Target, a DUF4258 domain-containing protein from Bacillaceae: MFDKKQLKDFMKERFSLTVDTRMIGEETVLLYHEELDESLISKDMLQQLPNPVLFQTYIYNKQSEWIIGVALESETNNPLFLICLKDGERVYSRNLK

Starting antibody Fv: VH: QVQLQESGPGLVKPSETLSLTCTVSGFSVSKGVWHWVRQAPGKGLEWLGVIAGSGTTHYNTPFTSRLTISVDTSKNQFSLKLSSVTAADTAVYYCARPYTNALDHWGQGTLVTVSS VL: EIVLTQSPDFQSVTPKEKVTITCRASQSVYNELHWYQQKPDQSPKLLIKHASTLESGIPSRFSGSGSGTDFTLTINSLEAEDAATYYCQQTLTPLLTFGQGTKLEIK

Co-folded model of the target and the binder:
């Protein structure tokens, strides 16, 4: 499972950003492929994701708007895919399977 | 700005097929997710099903044998067919569109009466 | 199927009173719980999305709270135009469900 503590460690390791976990917004959202921005998630990756996809989304706003989405497998909640947006631009993505 | 409008016959005979169309303007039907919801007179809201622009569908369990939702990209419409109707299918039918899952755009609704 | 149970089914209220409506889910829906208002002969109108986020254009007297299985819609100072039926809805699964509704009337 991917949680706020793992997110904090990831943000520090990947972006050298120390985040306050109390300031992290969290949202679970079910999104159809048609609802995903095609410029942010490649077609190859979409084909590996279910439709619709369950995302655990983390929002962190300080100097920049950070949105971190973790696609989850519906029955196990195992992470399948990670995407990071900074001010609306994809700055990182990774297949987690 | 997205607008949804239901259309179809207001009266359907028992055992026949109820057929409705939702015309979408301001957005491509192929790029969205589209819901049907109904409300029997004096009753609550009942979700019927959803179709994504790709054709992926999910139907509410009681309707899986009678309900078909489809998309017509050339007309920018999506449609509902409900077969073998009875008086219990008399309702106002709404089409709706989600944004981040919540249904933030609704059609005005159309009453369909099932009667001899 | 995720069942949503609202309480109360009906409430007659005096203007300017605080009104509380609850919604209980049969299993956790995290924060994927939304509230709608429906006035007679009108389409439903989204009030609150994701448990607590007020939809644009909705008066600030409306608020939502809760997560998991227990959710609350609050109207802090009831206005006459708030007489309507209120529904909760979950969108955690592709099979959406609505609560049975709560009707508010003005005394």
């Amino acid at each position: 499972m991917f949680d706020k503590k793992q997110l904090k460690d990831f943000m520090k390791e990947r972006f050298s950003l120390t985040v306050d976990t109390r300031m992290i917004g969290e949202e679970t959202v079910l999104l159809y492929h048609e609802e995903l921005d095609e410029s942010l998630i490649s077609k190859d990756m979409l084909q590996q994701l279910p439709n619709p996809v369950l995302f655990q989304t983390y929002i962190y706003n300080k100097q920049s708007e950070w949105i971190i989405g973790v696609a989850l497998e519906s029955e196990t909640n195992n992470p399948l895919f990670l995407i990071c947006l900074k001010d609306g631009e994809r700055v990182y993505s990774r297949n987690l399977k | 700005q997205v607008q949804l409008q239901e259309s179809g016959p207001g009266l359907v005979k028992p055992s026949e097929t109820l057929s409705l169309t939702c015309t979408v303007s301001g957005f491509s039907v192929s790029k969205g997710v589209w819901h049907w919801v109904r409300q029997a007179p004096g009753k609550g809201l009942e979700w019927l099903g959803v179709i994504a622009g790709s054709g992926t569908t999910h139907y509410n369990t009681p309707f899986t044998s009678r309900l078909t939702i489809s998309v017509d990209t050339s007309k920018n419409q999506f449609s509902l067919k409900l077969s073998s109707v009875t008086a219990a299918d008399t309702a106002v039918y709404y089409c709706a569109r989600p944004y981040t899952n919540a249904l933030d755009h609704w059609g005005q609704g159309t009453l369909v009466t099932v009667s001899s | 199927e995720i069942v949503l149970t609202q309480s109360p089914d009906f409430q007659s209220v005096t203007p300017k009173e605080k009104v509380t409506i609850t919604c209980r889910a049969s299993q956790s829906v995290y924060n994927e719980l939304h509230w709608y208002q429906q006035k007679p002969d009108q389409s439903p109108k989204l009030l609150i999305k994701h448990a607590s986020t007020l939809e644009s254009g909705i008066p600030s007297r409306f608020s939502g709270s809760g997560s998991g299985t227990d959710f609350t819609l609050t109207i802090n100072s009831l206005e006459a135009e708030d007489a309507a039926t209120y529904y909760c809805q979950q969108t955690l699964t592709p099979l959406l469900t609505f609560g049975q509704g709560t009707k508010l009337e003005i005394k």

The site spans a target strand from E26 to L31, the loop residue Y32 and the helical residues E34 and E35, with N51, P52, L54 and Q56 alongside. It is acidic at both ends and largely nonpolar in between. Binder residues are marked VH or VL, unmarked residues belong to the target, and numbering runs sequentially along each chain. None of these antibodies has been made or assayed, so every structure and outcome is a prediction.

At the start, VH V33, VH V50, VH A52 and VH H58 gather around target Y32, and VH S54 hydrogen-bonds to E34. VH N101 bonds to the backbone of L30, while VL P94 rests on L30 and P52. VL Y30 and VL E32 lie against T28, with the VL glutamate close to the like charge of E27.

Design 1, VH V33Y/N101K, is computed to be strongly unfavorable. In the starting Fv, VH V33 fits against target Y32 and E35, and VH N101 holds the L30 backbone. Both replacements are larger, but no reliable complex emerges to show whether either crowds the site. The start remains the incumbent.

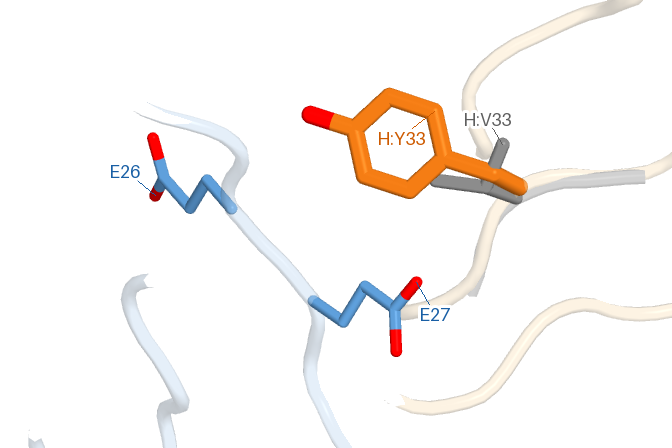
VH V33Y near target E26 and E27, with the previous binder overlaid on the new pose, the old side chain in gray, the new one in orange and target residues in blue. In every panel, a dashed line is a polar contact in that particular model; the text goes by what most predictions agree on, which may be fewer bonds.

Design 2 is VH P98R, and predicted affinity rises sharply. The CDR-H3 proline only grazes target E35. Arginine forms a salt bridge with that glutamate, lies against it and Y32, and hydrogen-bonds to the L30 backbone. A long, positive side chain appears well suited to a spot that offers an acid, a ring and a backbone partner together. VL E32 loses its contact with T28, and the design becomes the incumbent.

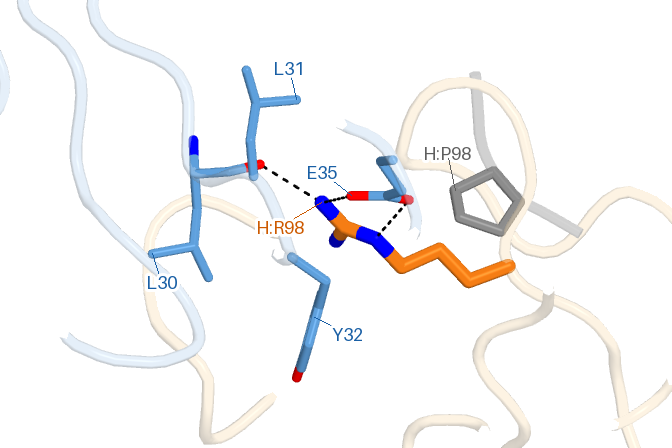
VH P98R with target L30, L31, Y32 and E35.

Design 3, VH N101Q with VL Y30W/E32Q, is predicted to strengthen binding. VH Q101 exchanges the L30 backbone bond for contact with V29. Where the tyrosine meets only T28, VL W30 spreads over E26, E27 and T28 and hydrogen-bonds to the threonine. VL Q32 stays against V29 while removing a negative charge near an acidic stretch. Any of these could outweigh the loss of VH V33's contact with E35 and VH T56's bond to N51. All three edits carry forward.

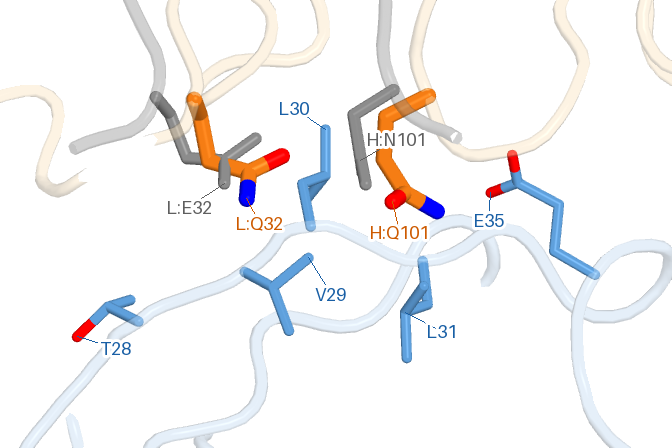
VH N101Q and VL E32Q with target T28 to L31 and E35.

Design 4, VH G32D/G53V/T56S, is far inferior to the incumbent by the score. VH S56 gains a bond to the N51 backbone, VH V53 keeps the backbone bond to E34, and VH Q101 reaches L31 and E35, although VL W30 loses its bond to T28. These contacts hardly explain so large a drop. Placing VH D32 near acidic E34, or giving up two flexible glycines, may be the cost.

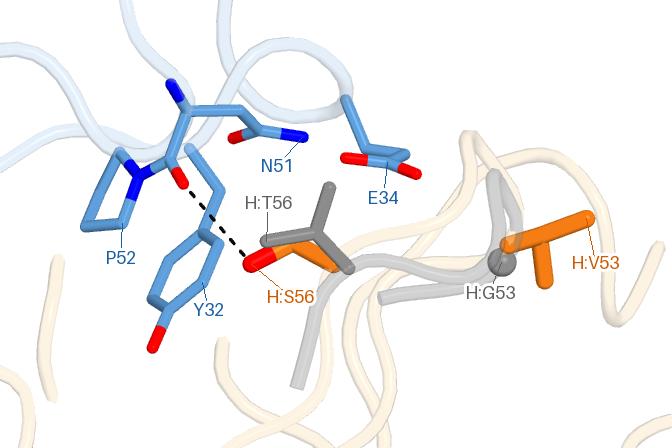
VH T56S and VH G53V with target Y32, E34, N51 and P52.

With design 5, VH V50S/G53P, predicted affinity falls steeply. In the incumbent, VH V50 brushes target Y32 and the VH G53 backbone bonds to E34. The variant cannot be placed with confidence. Proline lacks an amide hydrogen and restricts loop shape, which could disrupt that bond, but its effect is not separated from the serine's.

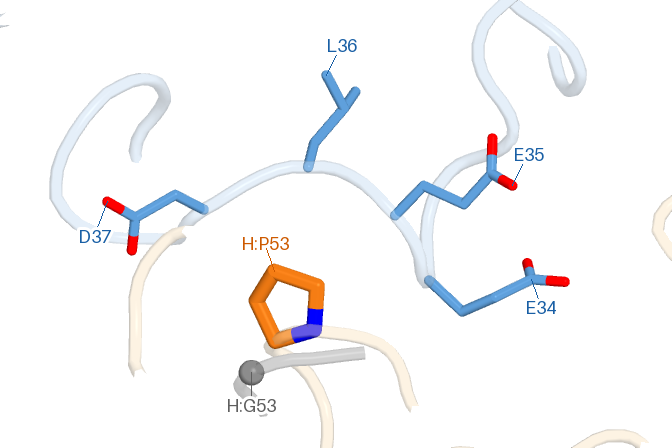
VH G53P near target E34 to D37, with the previous binder overlaid on the new pose.

Design 6, VL W30F, is computed to be roughly neutral. Phenylalanine stays on target T28 but gives up the hydrogen bond and the reach to E26 and E27. An aromatic ring on T28 seems sufficient in this background. The incumbent keeps its tryptophan.

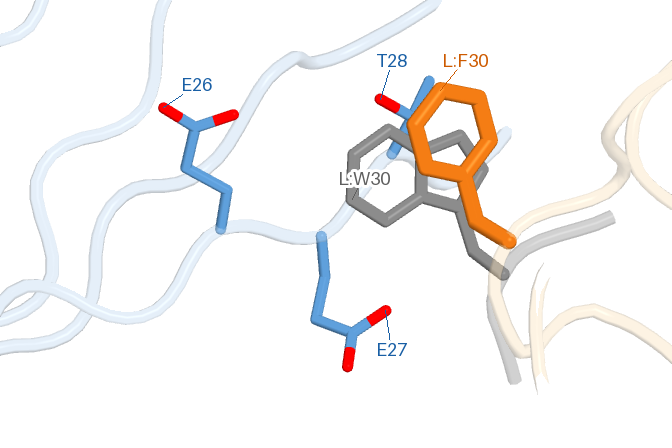
VL W30F with target E26, E27 and T28.

Design 7, VL N31S/L96V, is superior by the score. The asparagine only skims target E27, whereas VL S31 bonds to it through both backbone and side chain. VL Q32 now bonds to E27 too, VL W30 extends to Q56, and VH V33 regains E35. Neither residue at VL 96 makes lasting target contact, so any contribution there is probably indirect. The pair enters the incumbent together.

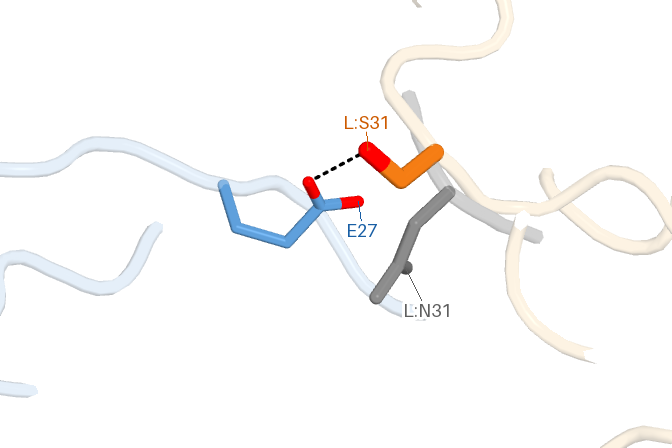
VL N31S with target E27.

Design 8, VH R98I with VL W30R, is predicted to weaken binding greatly. Isoleucine forfeits the E35 salt bridge, the L30 backbone bond and the contact with Y32. VL R30 pairs with E26 and still bonds to T28, but the indole's broad coverage is gone, as is the backbone bond from VL S31 to E27. The new salt bridge evidently cannot cover these losses.

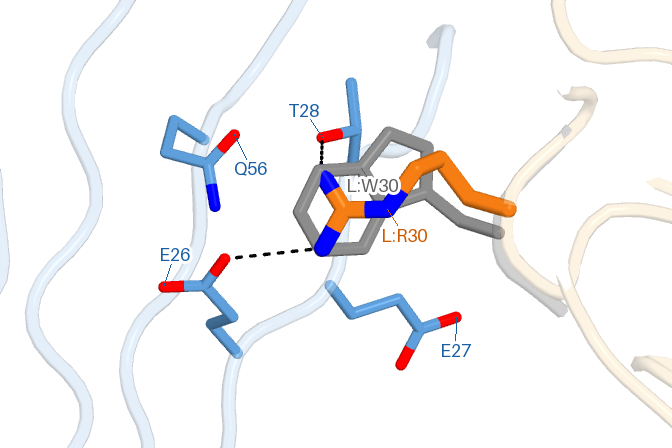
VL W30R with target E26, E27, T28 and Q56.

For design 9, VH K31N/V33H, the computed effect is very unfavorable, and no dependable pose results. One edit removes a positive charge at the edge of target E34. The other puts a polar ring where the compact valine meets Y32 and E35. Either could be responsible.

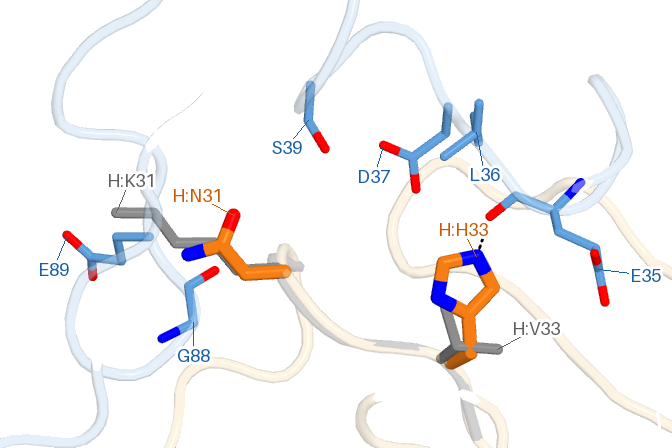
VH K31N/V33H near target E35, L36, D37 and S39, with the previous binder overlaid on the new pose.

Design 10 combines VH G53S with VL W30F, and predicted affinity falls a long way. The incumbent uses these positions to bond to target E34 and T28, and the variant's placement is too uncertain to compare. Because phenylalanine is tolerated in design 6, suspicion falls on the loss of glycine, though the light chain has since changed.

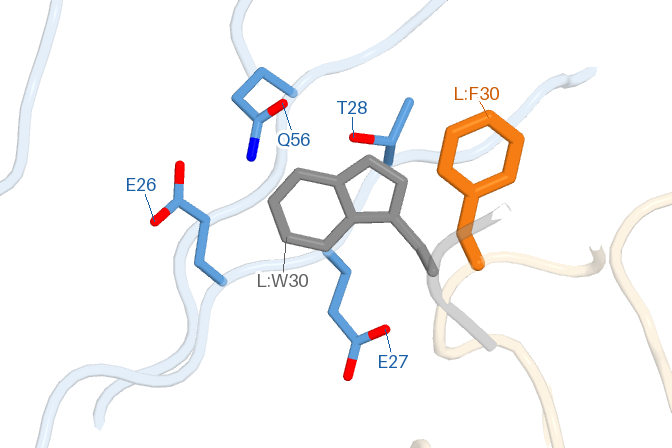
VL W30F with target E26, E27, T28 and Q56.

Design 11, VH T56F, leaves predicted affinity about level. Threonine scarcely reaches target N51, while the ring lies against Y32, N51 and P52. However, VH H58 comes off P52 and VL W30 comes off Q56, so gains and losses may cancel. The edit is not kept.

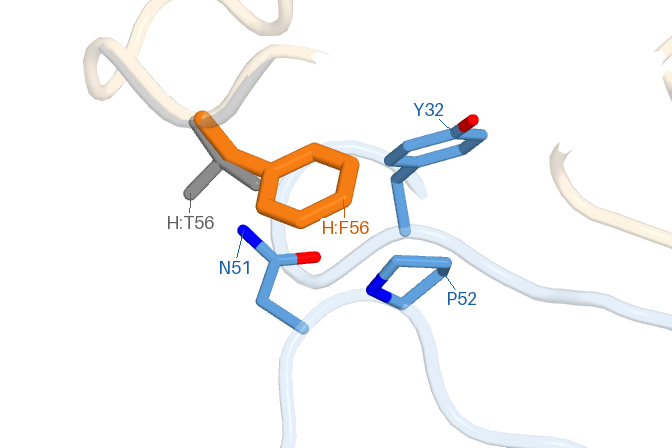
VH T56F with target Y32, N51 and P52.

Design 12, VH S54G, is comparable to the incumbent by the score. The hydroxyl's bonds to target E34 and N51 disappear, along with the VH G53 bond to E34 and the VL W30 contact with Q56. VH G54 still holds E34 through its backbone, which suggests that the side chain is dispensable. The incumbent is unchanged.

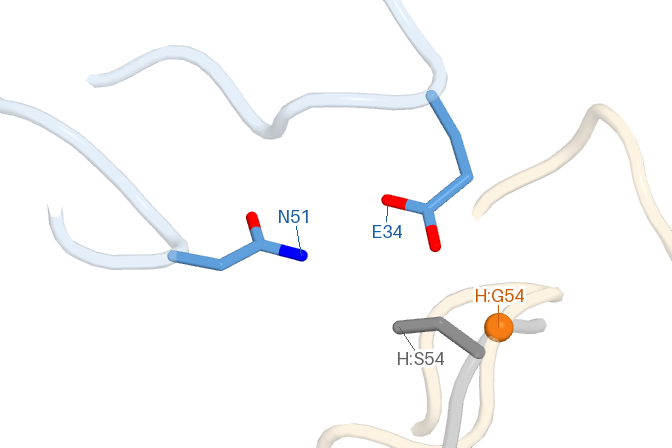
VH S54G with target E34 and N51.

Design 13, VH A52H with VL L92E, is computed to be highly unfavorable. The alanine sits against target Y32 and the leucine against T28, and the variant has no trustworthy pose. Crowding at Y32 and a new acid near E26 and E27 are both plausible causes.

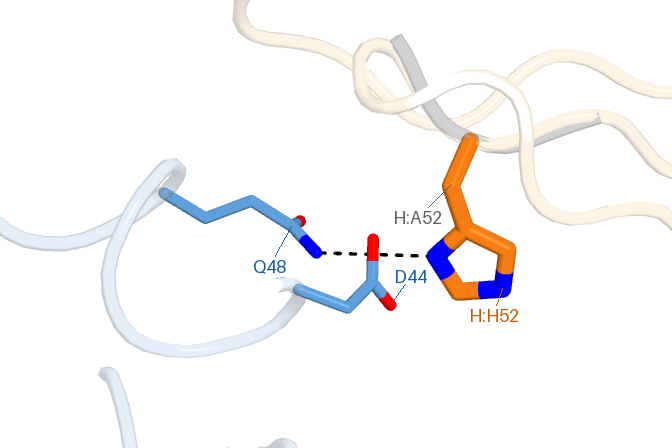
VH A52H near target D44 and Q48, with the previous binder overlaid on the new pose.

In design 14, VH G32D/R98G with VL S31F, predicted affinity falls heavily. Glycine leaves only a trace of the arginine's contacts, and VH D32 brings a like charge close to target E35. VL F31 leans on E27 without the serine's hydrogen bonds. Neighboring contacts rearrange, with VH T100 reaching V29 and E35, but apparently do not compensate.

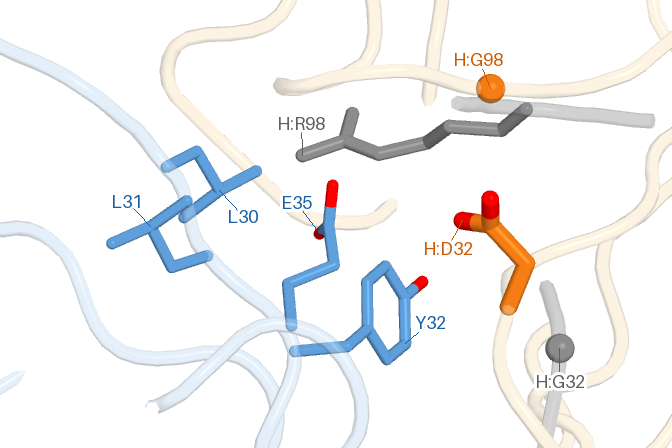
VH G32D/R98G with target L30, L31, Y32 and E35.

Design 15, VH G53R with VL S31F, is much inferior by the score. Both original residues hydrogen-bond to target glutamates, E34 and E27 respectively. No convincing complex forms in the prediction, so the cause is unresolved, but added positive charge is not enough to carry this pair even against an acidic site.

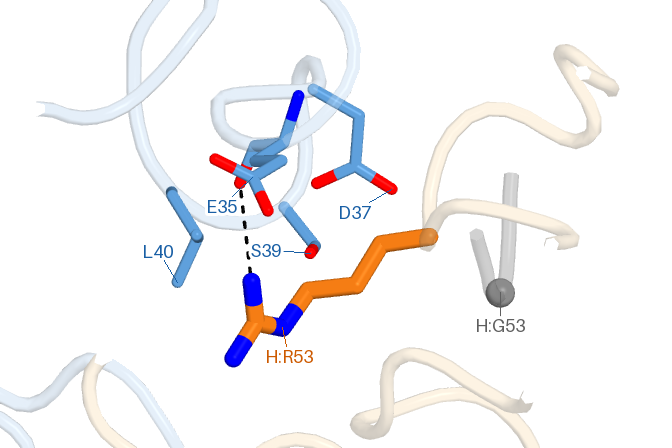
VH G53R near target E35, D37, S39 and L40, with the previous binder overlaid on the new pose.

Design 16, VH V33M, is predicted to weaken binding severely. This edit alone leaves the Fv without a well-defined pose. Methionine is nonpolar like valine but longer and unbranched, so the space beside target Y32 and E35 probably selects for shape. That reading also fits the tyrosine and histidine variants.

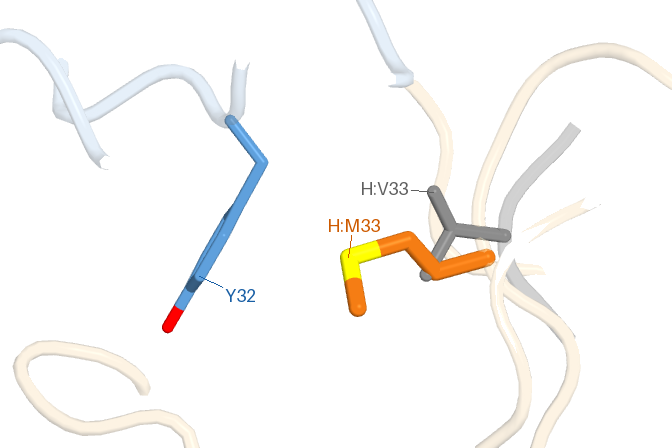
VH V33M near target Y32, with the previous binder overlaid on the new pose.

Design 17, VH V33I/Q101L with VL W30M, is computed to be strongly unfavorable. VH I33 keeps target E35 but loses Y32, and VL M30 retains only a faint touch on T28. VH L101 meets V29 as glutamine does. VH G53 also loses its bond to E34, and VH R98 no longer lies closely against E35. Extra bulk at VH 33 and the missing ring at VL 30 are likely contributors, though neither is isolated.

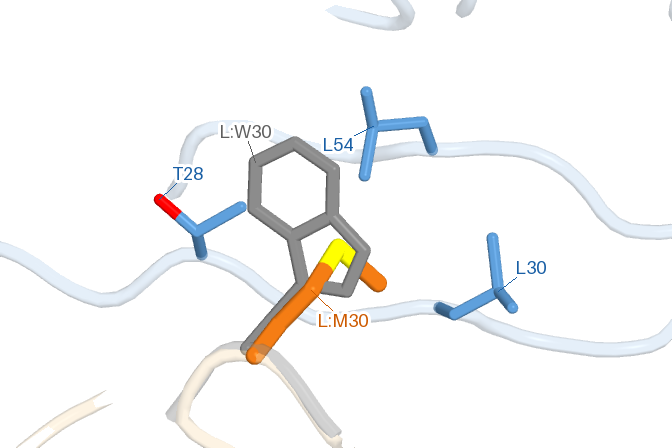
VL W30M with target T28, L30 and L54.

The best of the series is design 7, which carries VH P98R/N101Q and VL Y30W/N31S/E32Q/L96V and is predicted to bind far more strongly than the start.

Its sequence: VH: QVQLQESGPGLVKPSETLSLTCTVSGFSVSKGVWHWVRQAPGKGLEWLGVIAGSGTTHYNTPFTSRLTISVDTSKNQFSLKLSSVTAADTAVYYCARRYTQALDHWGQGTLVTVSS VL: EIVLTQSPDFQSVTPKEKVTITCRASQSVWSQLHWYQQKPDQSPKLLIKHASTLESGIPSRFSGSGSGTDFTLTINSLEAEDAATYYCQQTLTPLVTFGQGTKLEIK

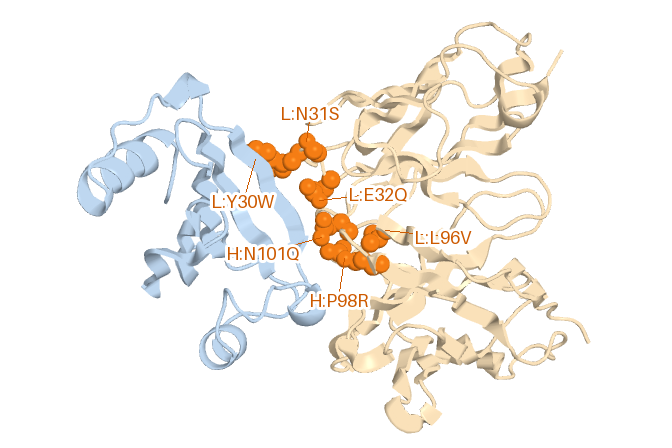
The whole final complex, with the target in pale blue, the binder in pale orange and the side chains that differ from the start as orange spheres.

The predictions favor a binder that meets the target's glutamates with a well-placed positive charge and hydrogen-bond donors while covering the nonpolar residues between them. The clearest preference is arginine at VH 98, which engages E35, Y32 and the L30 backbone at once. Around Y32 they favor compact nonpolar side chains, above all valine at VH 33, accompanied by VH V50 and VH A52. Target E34 is held by the CDR-H2 backbone, where glycine at VH 53 is the safest choice: every design replacing it fares much worse, although each carries other edits.

Along the strand, the favored arrangement is an aromatic ring at VL 30 over T28, with neutral polar residues at VL 31 and VL 32 bonding to E27. VH Q101, VL L92 and VL P94 complete the cover of T28 to L30. Phenylalanine at VH 56 or glycine at VH 54 makes little predicted difference. The predictions argue against enlarging VH 33 or removing the VH 98 arginine. On the weaker evidence of combined edits, they also disfavor acids at VH 32 or VL 92, bulk at VH 52 or VL 31, and a nonaromatic residue at VL 30.